# Editing a nanobody against an archaeal DUF4911 protein

The target is a DUF4911 domain-containing protein from a Thermoproteota archaeon.

Target sequence: MSKRSSFVFPWMREKLYREIRDLGLYVRMHGYEYLIADDRRIVALLFLEPWIDKAELRVLVPEGELVEKVLSKIRLLDQHLNVEVIYLPPIEAT

Starting nanobody, numbered sequentially rather than by an antibody scheme: QVQLQESGGGLVQAGGSLRLSCAASGSISSRDFMGWYRQAPGKQREFVAISFSAFTYPAGSVKGRFTISRDNAKNTVYLQMNSLEPEDTAVYYCNVLIRRDSYWGQGTQVTVSA

All structures and binding outcomes here are computed predictions, not experimental measurements.

## CDR1 and the middle of CDR3

The first mutant, F33L/R100K, comes out ahead of the starting design in the prediction. In the nanobody's CDR1, F33 lies against target L45, R58, L60 and L88, while the smaller leucine keeps only L45. In CDR3, R100 rests on target I86, and the lysine just grazes target Y87 and L88. The thinner contacts do not explain the gain, and neither edit can be credited alone. Both carry forward in the current lead.

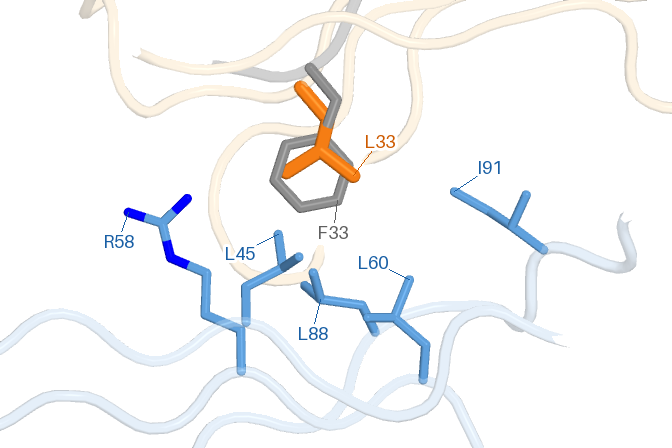
F33L near target L45, R58, L60, L88 and I91, with the old side chain in gray, the new one in orange and target residues in blue. Throughout, dashed lines are the polar contacts of just the one model drawn; the discussion ignores those that don't recur across predictions.

D101E, also in CDR3, leaves the ranking essentially unchanged. Neither aspartate nor glutamate makes a lasting contact with the target, so lengthening the side chain while keeping its charge probably has little to affect. The current lead keeps D101.

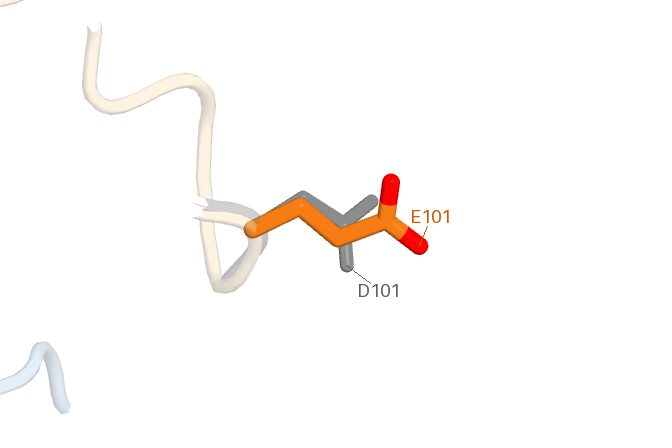
D101E, with no target residue near enough to draw.

## CDR2 and the charged side of the interface

S53R/A59K is strongly disfavored by the calculation. In the current lead's CDR2, S53 donates a hydrogen bond to target E33, and A59 only brushes target A93. Arginine might seem a natural partner for a glutamate, but the model can no longer place the nanobody with confidence. Long, positive side chains may not fit where these small ones sit, though either edit could be responsible.

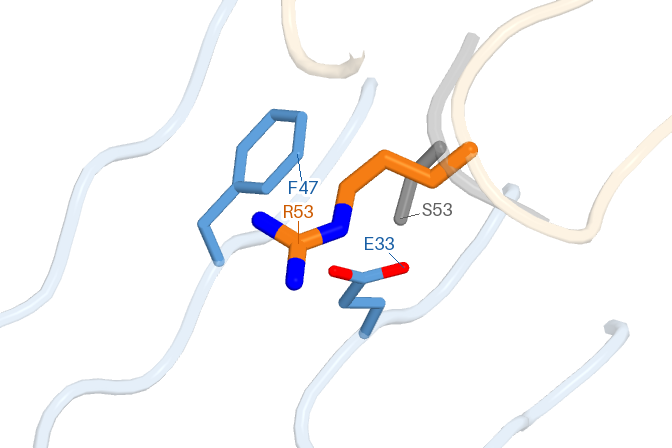
S53R beside target E33 and F47.

L33Y/R99K ranks far lower than the current lead. Nanobody L33 touches target L45, while R99 in CDR3 forms salt bridges with target E56 and E84 and leans on I86. Tyrosine adds bulk and a hydroxyl, and lysine keeps the charge but lacks arginine's broad, flat hydrogen-bonding group. Either change could matter, and the predicted pose is too uncertain to show which.

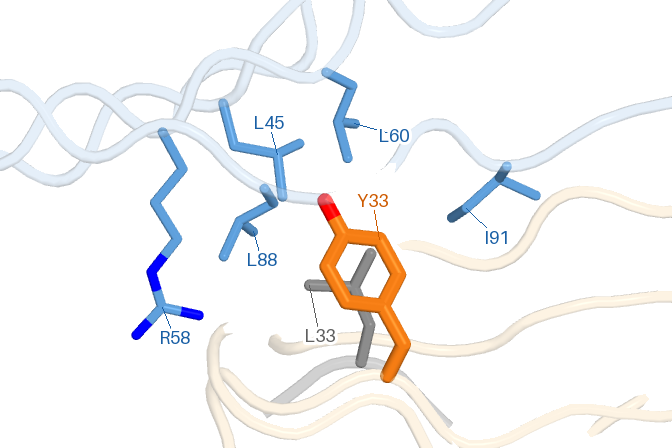
L33Y near target L45, R58, L60, L88 and I91.

A54V is predicted to impair binding. Alanine and valine both meet target H30 from this CDR2 position, but the mutant loses contacts elsewhere, between nanobody F55 and target Y34 and between nanobody Y57 and target A93. The branched side chain may nudge the loop out of place, so A54 stays.

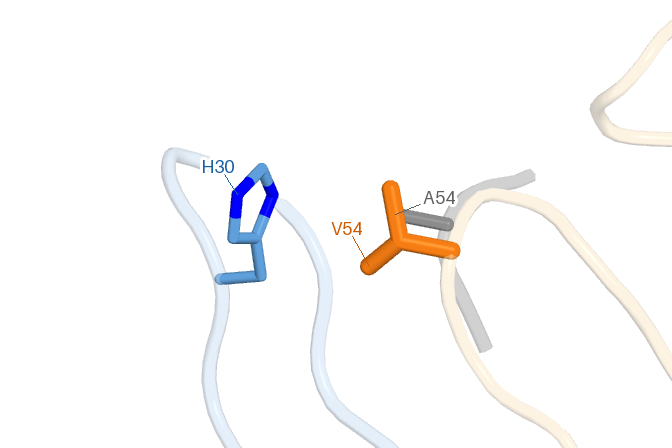
A54V next to target H30.

## CDR1 at the target's glutamates

R31L/L97A falls far behind in the prediction. R31 in CDR1 forms salt bridges with target E33 and E49, lies against target F47 and hydrogen-bonds through the backbone to target R58. Leucine keeps the F47 contact and the backbone bond, but it can only touch E33, with no charge to pair. In CDR3, the shorter A97 trades target P89 for L88. The pose shifts, and nanobody F52 leaves target L35. The missing salt bridges are a plausible cause, although L97A may contribute.

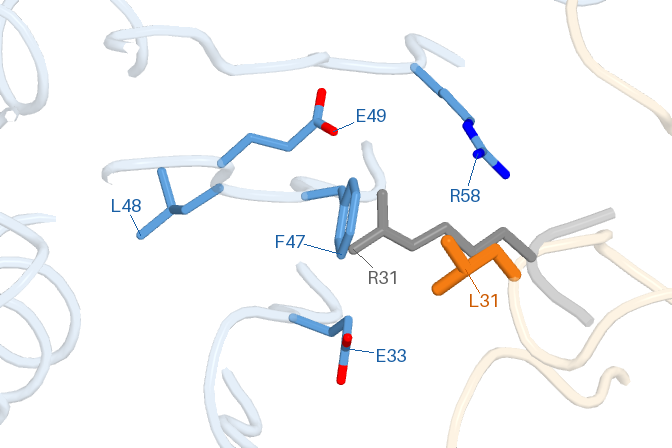
R31L among target E33, F47, L48, E49 and R58.

R31P on its own is expected to hurt. Proline holds none of the arginine's contacts, and the nanobody again shifts. Its D32 finds a salt bridge with target R58, but its F55 slips off target E33 and Y34. Proline also restricts the backbone, so this is more than a test of charge. Still, both replacements of R31 give up the salt bridges and move the pose, which suggests that the arginine helps position the nanobody.

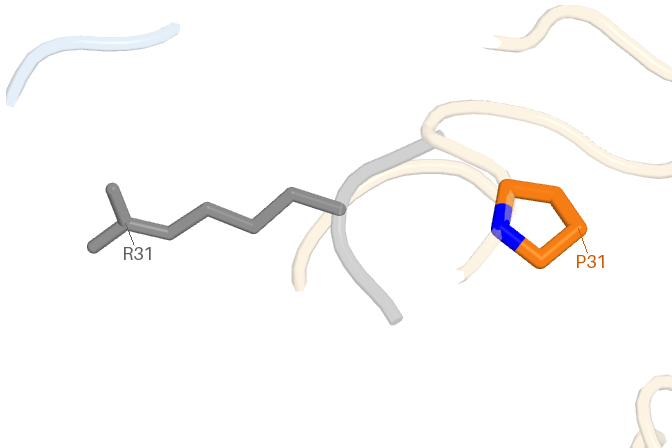
R31P, with the old binder laid onto the new pose and no target residue near enough to draw.

## The aromatic residues of CDR2

The calculation heavily disfavors F55W. Nanobody F55 sits against a broad patch made of target R28, M29, H30, E33, Y34 and L35. Tryptophan reaches all the same residues, and the only loss is the neighboring contact between nanobody A54 and target H30. That hardly explains so large a drop, though the bigger ring may fit the patch less comfortably.

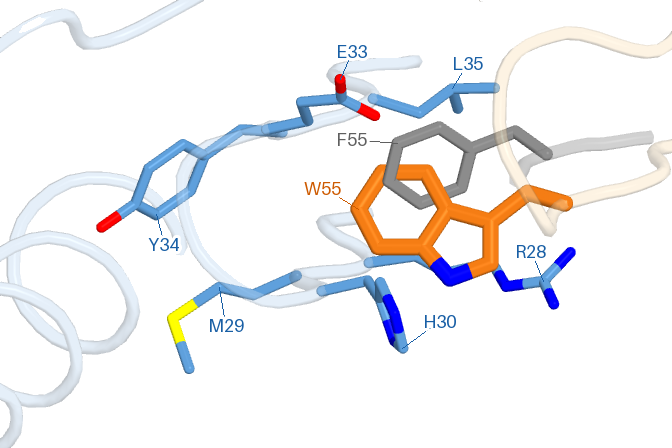
F55W against target R28, M29, H30, E33, Y34 and L35.

F52V is predicted to improve binding. The nanobody's phenylalanine spans target L35, L45 and F47, whereas valine touches only L45, and nanobody Y57 also lets go of target A93. The contacts offer no clear reason for the gain. Perhaps a compact hydrophobic side chain sits more easily on these target strands than a ring does. V52 becomes part of the current lead.

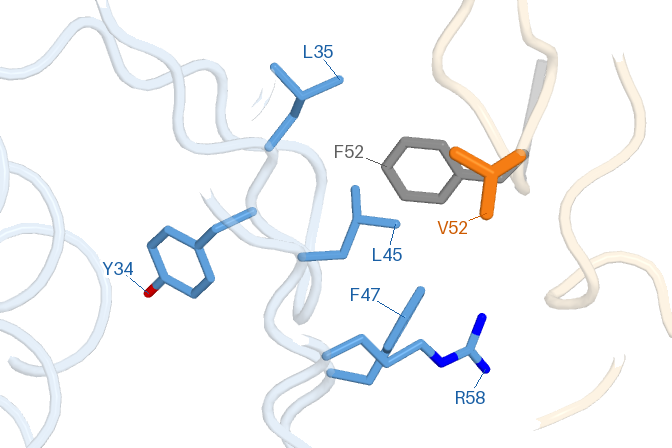
F52V near target Y34, L35, L45, F47 and R58.

## CDR3 and the target's proline loop

I98T ranks higher than the current lead. The CDR3 isoleucine has no consistent contact with the target, and threonine only skims target L88 and P89. Larger changes appear elsewhere. Nanobody R31 swaps its salt bridge with target E33 for one with E56 and settles against R58, while nanobody D32 pairs with that same target arginine. The nanobody's F47 and I50 lose touch with target I91. The benefit may therefore be indirect, with a smaller, polar residue letting the loops resettle. T98 is carried forward.

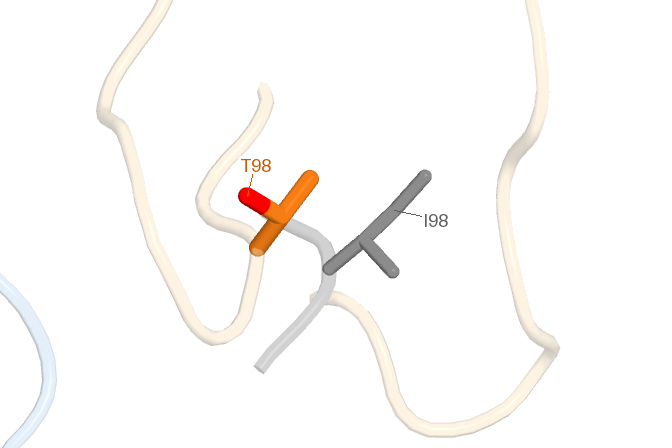
I98T, with no target residue near enough to draw.

## Ring contacts in CDR2 and CDR1

With F55V, the design comes out behind in the prediction. Valine retains target R28 and L35 but no longer reaches M29, H30, E33 or Y34. Nanobody V52 picks up target F47 and A54 gains a backbone hydrogen bond to target E33, while nanobody K63 comes near the like charge of target R28. Valine seems too small to cover the patch, and since tryptophan also ranks lower, a close fit probably matters more than bulk.

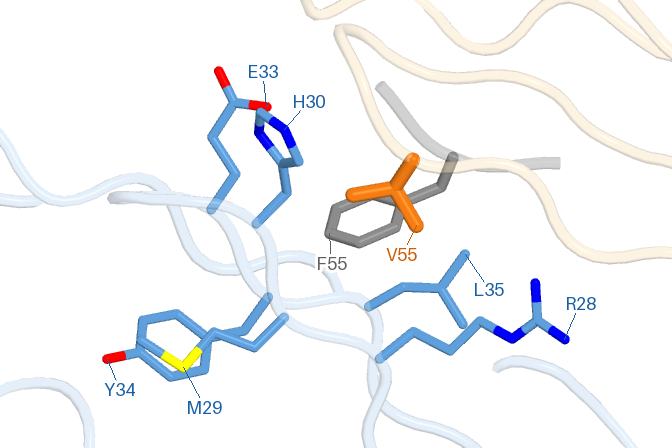
F55V against target R28, M29, H30, E33, Y34 and L35.

D32Y is disfavored by the calculation. In the current lead, this CDR1 aspartate forms a salt bridge with target R58. A tyrosine ring can stack on an arginine, but here it makes only glancing contact, and nanobody R99 loses its contact with R58 too. A negative charge likely suits this spot because nanobody R31 and R99 both sit close to the positive target residue.

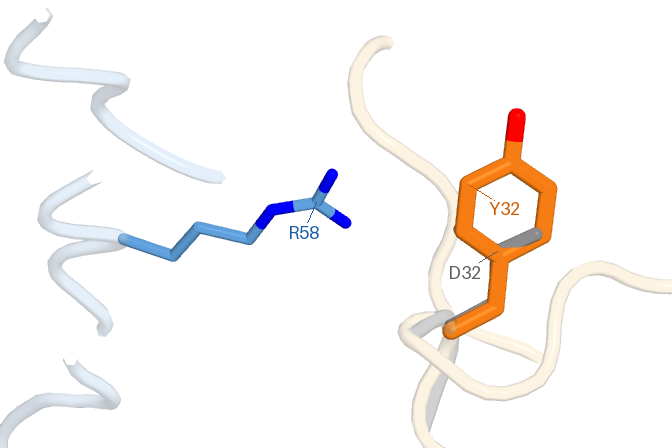
D32Y beside target R58.

## Around target P89 and R28

L97Y/T98I is expected to hurt considerably. Nanobody L97 nestles against target L88, P89 and I91. Tyrosine trades I91 for L60 and adds a hydrogen bond to the P89 backbone, while the restored I98 again has no stable contact. Nanobody R31 returns to target E33 and loses its salt bridges with E49 and E56. The new hydrogen bond evidently does not compensate. Undoing the favored I98T probably costs something, so the drop cannot be pinned on tyrosine alone.

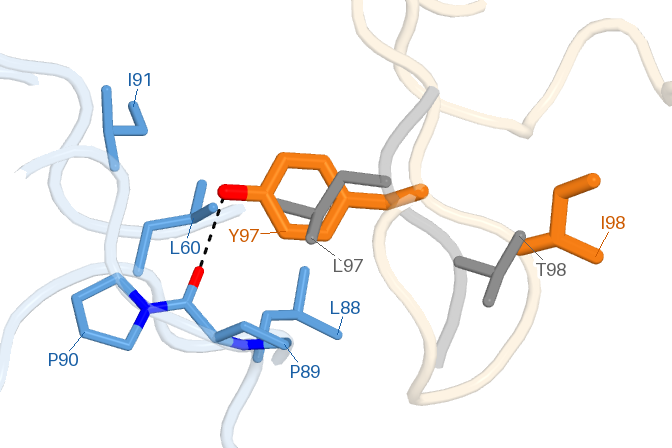
L97Y and T98I near target L60, L88, P89, P90 and I91.

T56D/D101V comes out about level with the current lead. CDR2 position 56 keeps its backbone hydrogen bond to target R28, and the new aspartate forms no salt bridge there. In CDR3, valine brushes target P89 as lightly as aspartate does. Neither side chain appears to do much at the interface, and neither edit is kept.

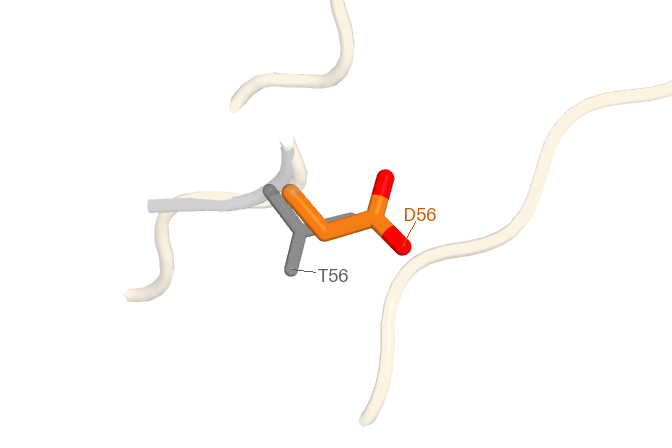
T56D, with no target residue near enough to draw.

F55D ranks lower. The aspartate forms a salt bridge with target R28 and still touches H30 and L35, but it gives up M29, E33 and Y34. The charge pair apparently cannot replace the broad, flat surface of the nanobody's phenylalanine.

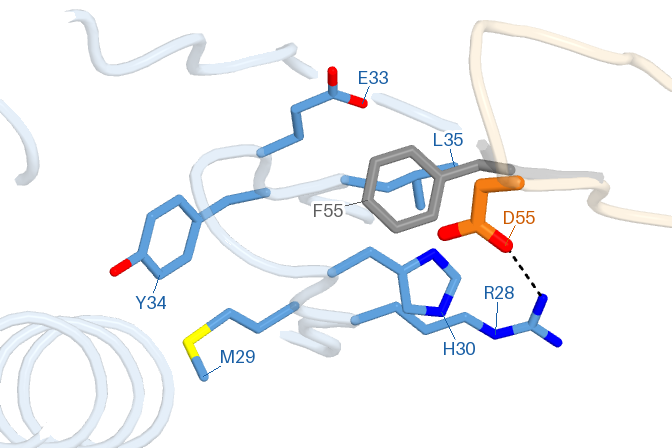
F55D against target R28, M29, H30, E33, Y34 and L35.

F55W/L97N is predicted to impair binding severely. This time the tryptophan misses target E33 and Y34, and the polar N97 only grazes target P89 and I91. Nanobody T56 loses its backbone bond to target R28 and nanobody Y57 leaves target L35, though nanobody R99 gains a salt bridge with target E56. F55W alone is strongly disfavored on an earlier lead, so the asparagine's share of the drop is unclear.

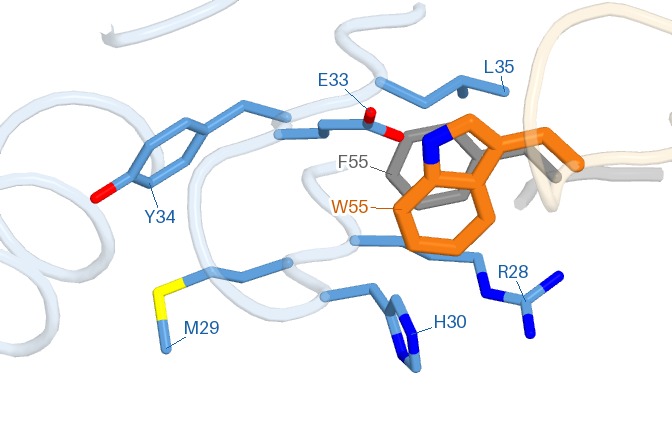
F55W against target R28, M29, H30, E33, Y34 and L35.

## What the predictions favor

The best design overall carries F33L/F52V/I98T/R100K. It ranks far higher than the starting nanobody, and its interface is predicted with confidence.

Final sequence: QVQLQESGGGLVQAGGSLRLSCAASGSISSRDLMGWYRQAPGKQREFVAISVSAFTYPAGSVKGRFTISRDNAKNTVYLQMNSLEPEDTAVYYCNVLTRKDSYWGQGTQVTVSA

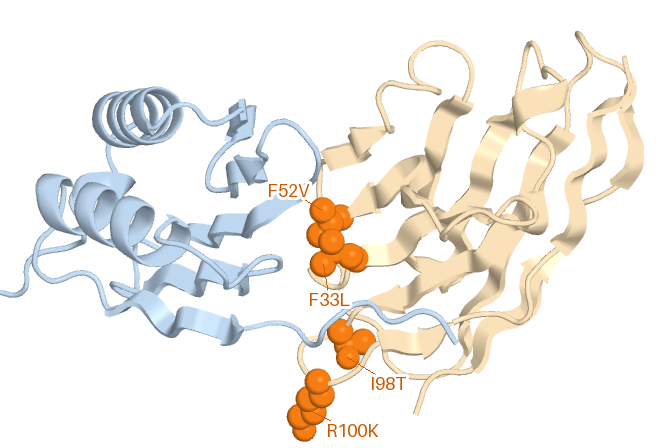
The final complex, with the target in pale blue, the nanobody in pale orange and the side chains that differ from the start as orange spheres.

In CDR2, the predictions favor phenylalanine at 55, covering target R28, M29, H30, E33, Y34 and L35, over larger, smaller or charged alternatives. Beside it they favor a small A54 against target H30. Nanobody S53 hydrogen-bonds to target E33 and Y57 rests on target Y26, L35 and I42, although neither is tested alone.

Around target R58, they favor complementary charges: arginine at nanobody position 31 for target E49 and E56, and aspartate at 32 for R58 itself. Nanobody R99 adds a salt bridge with target E84. Over target L45, a compact valine at 52 is preferred to a ring, and the leucine at 33 may follow the same pattern, though it arrives together with R100K.

The target loop of L88, P89 and I91 is met by nanobody L97, with framework Y37 and W104 also touching I91. Every mutant that replaces L97 ranks far lower, but each includes another edit, so the case for leucine is only suggestive. Next door, threonine is favored over isoleucine at 98, while nanobody positions 56 and 101 appear tolerant.

The predictions argue against adding bulk at nanobody positions 54 and 55, removing the charges at 31 and 32, or giving up a well-fitted hydrophobic contact for a new polar one.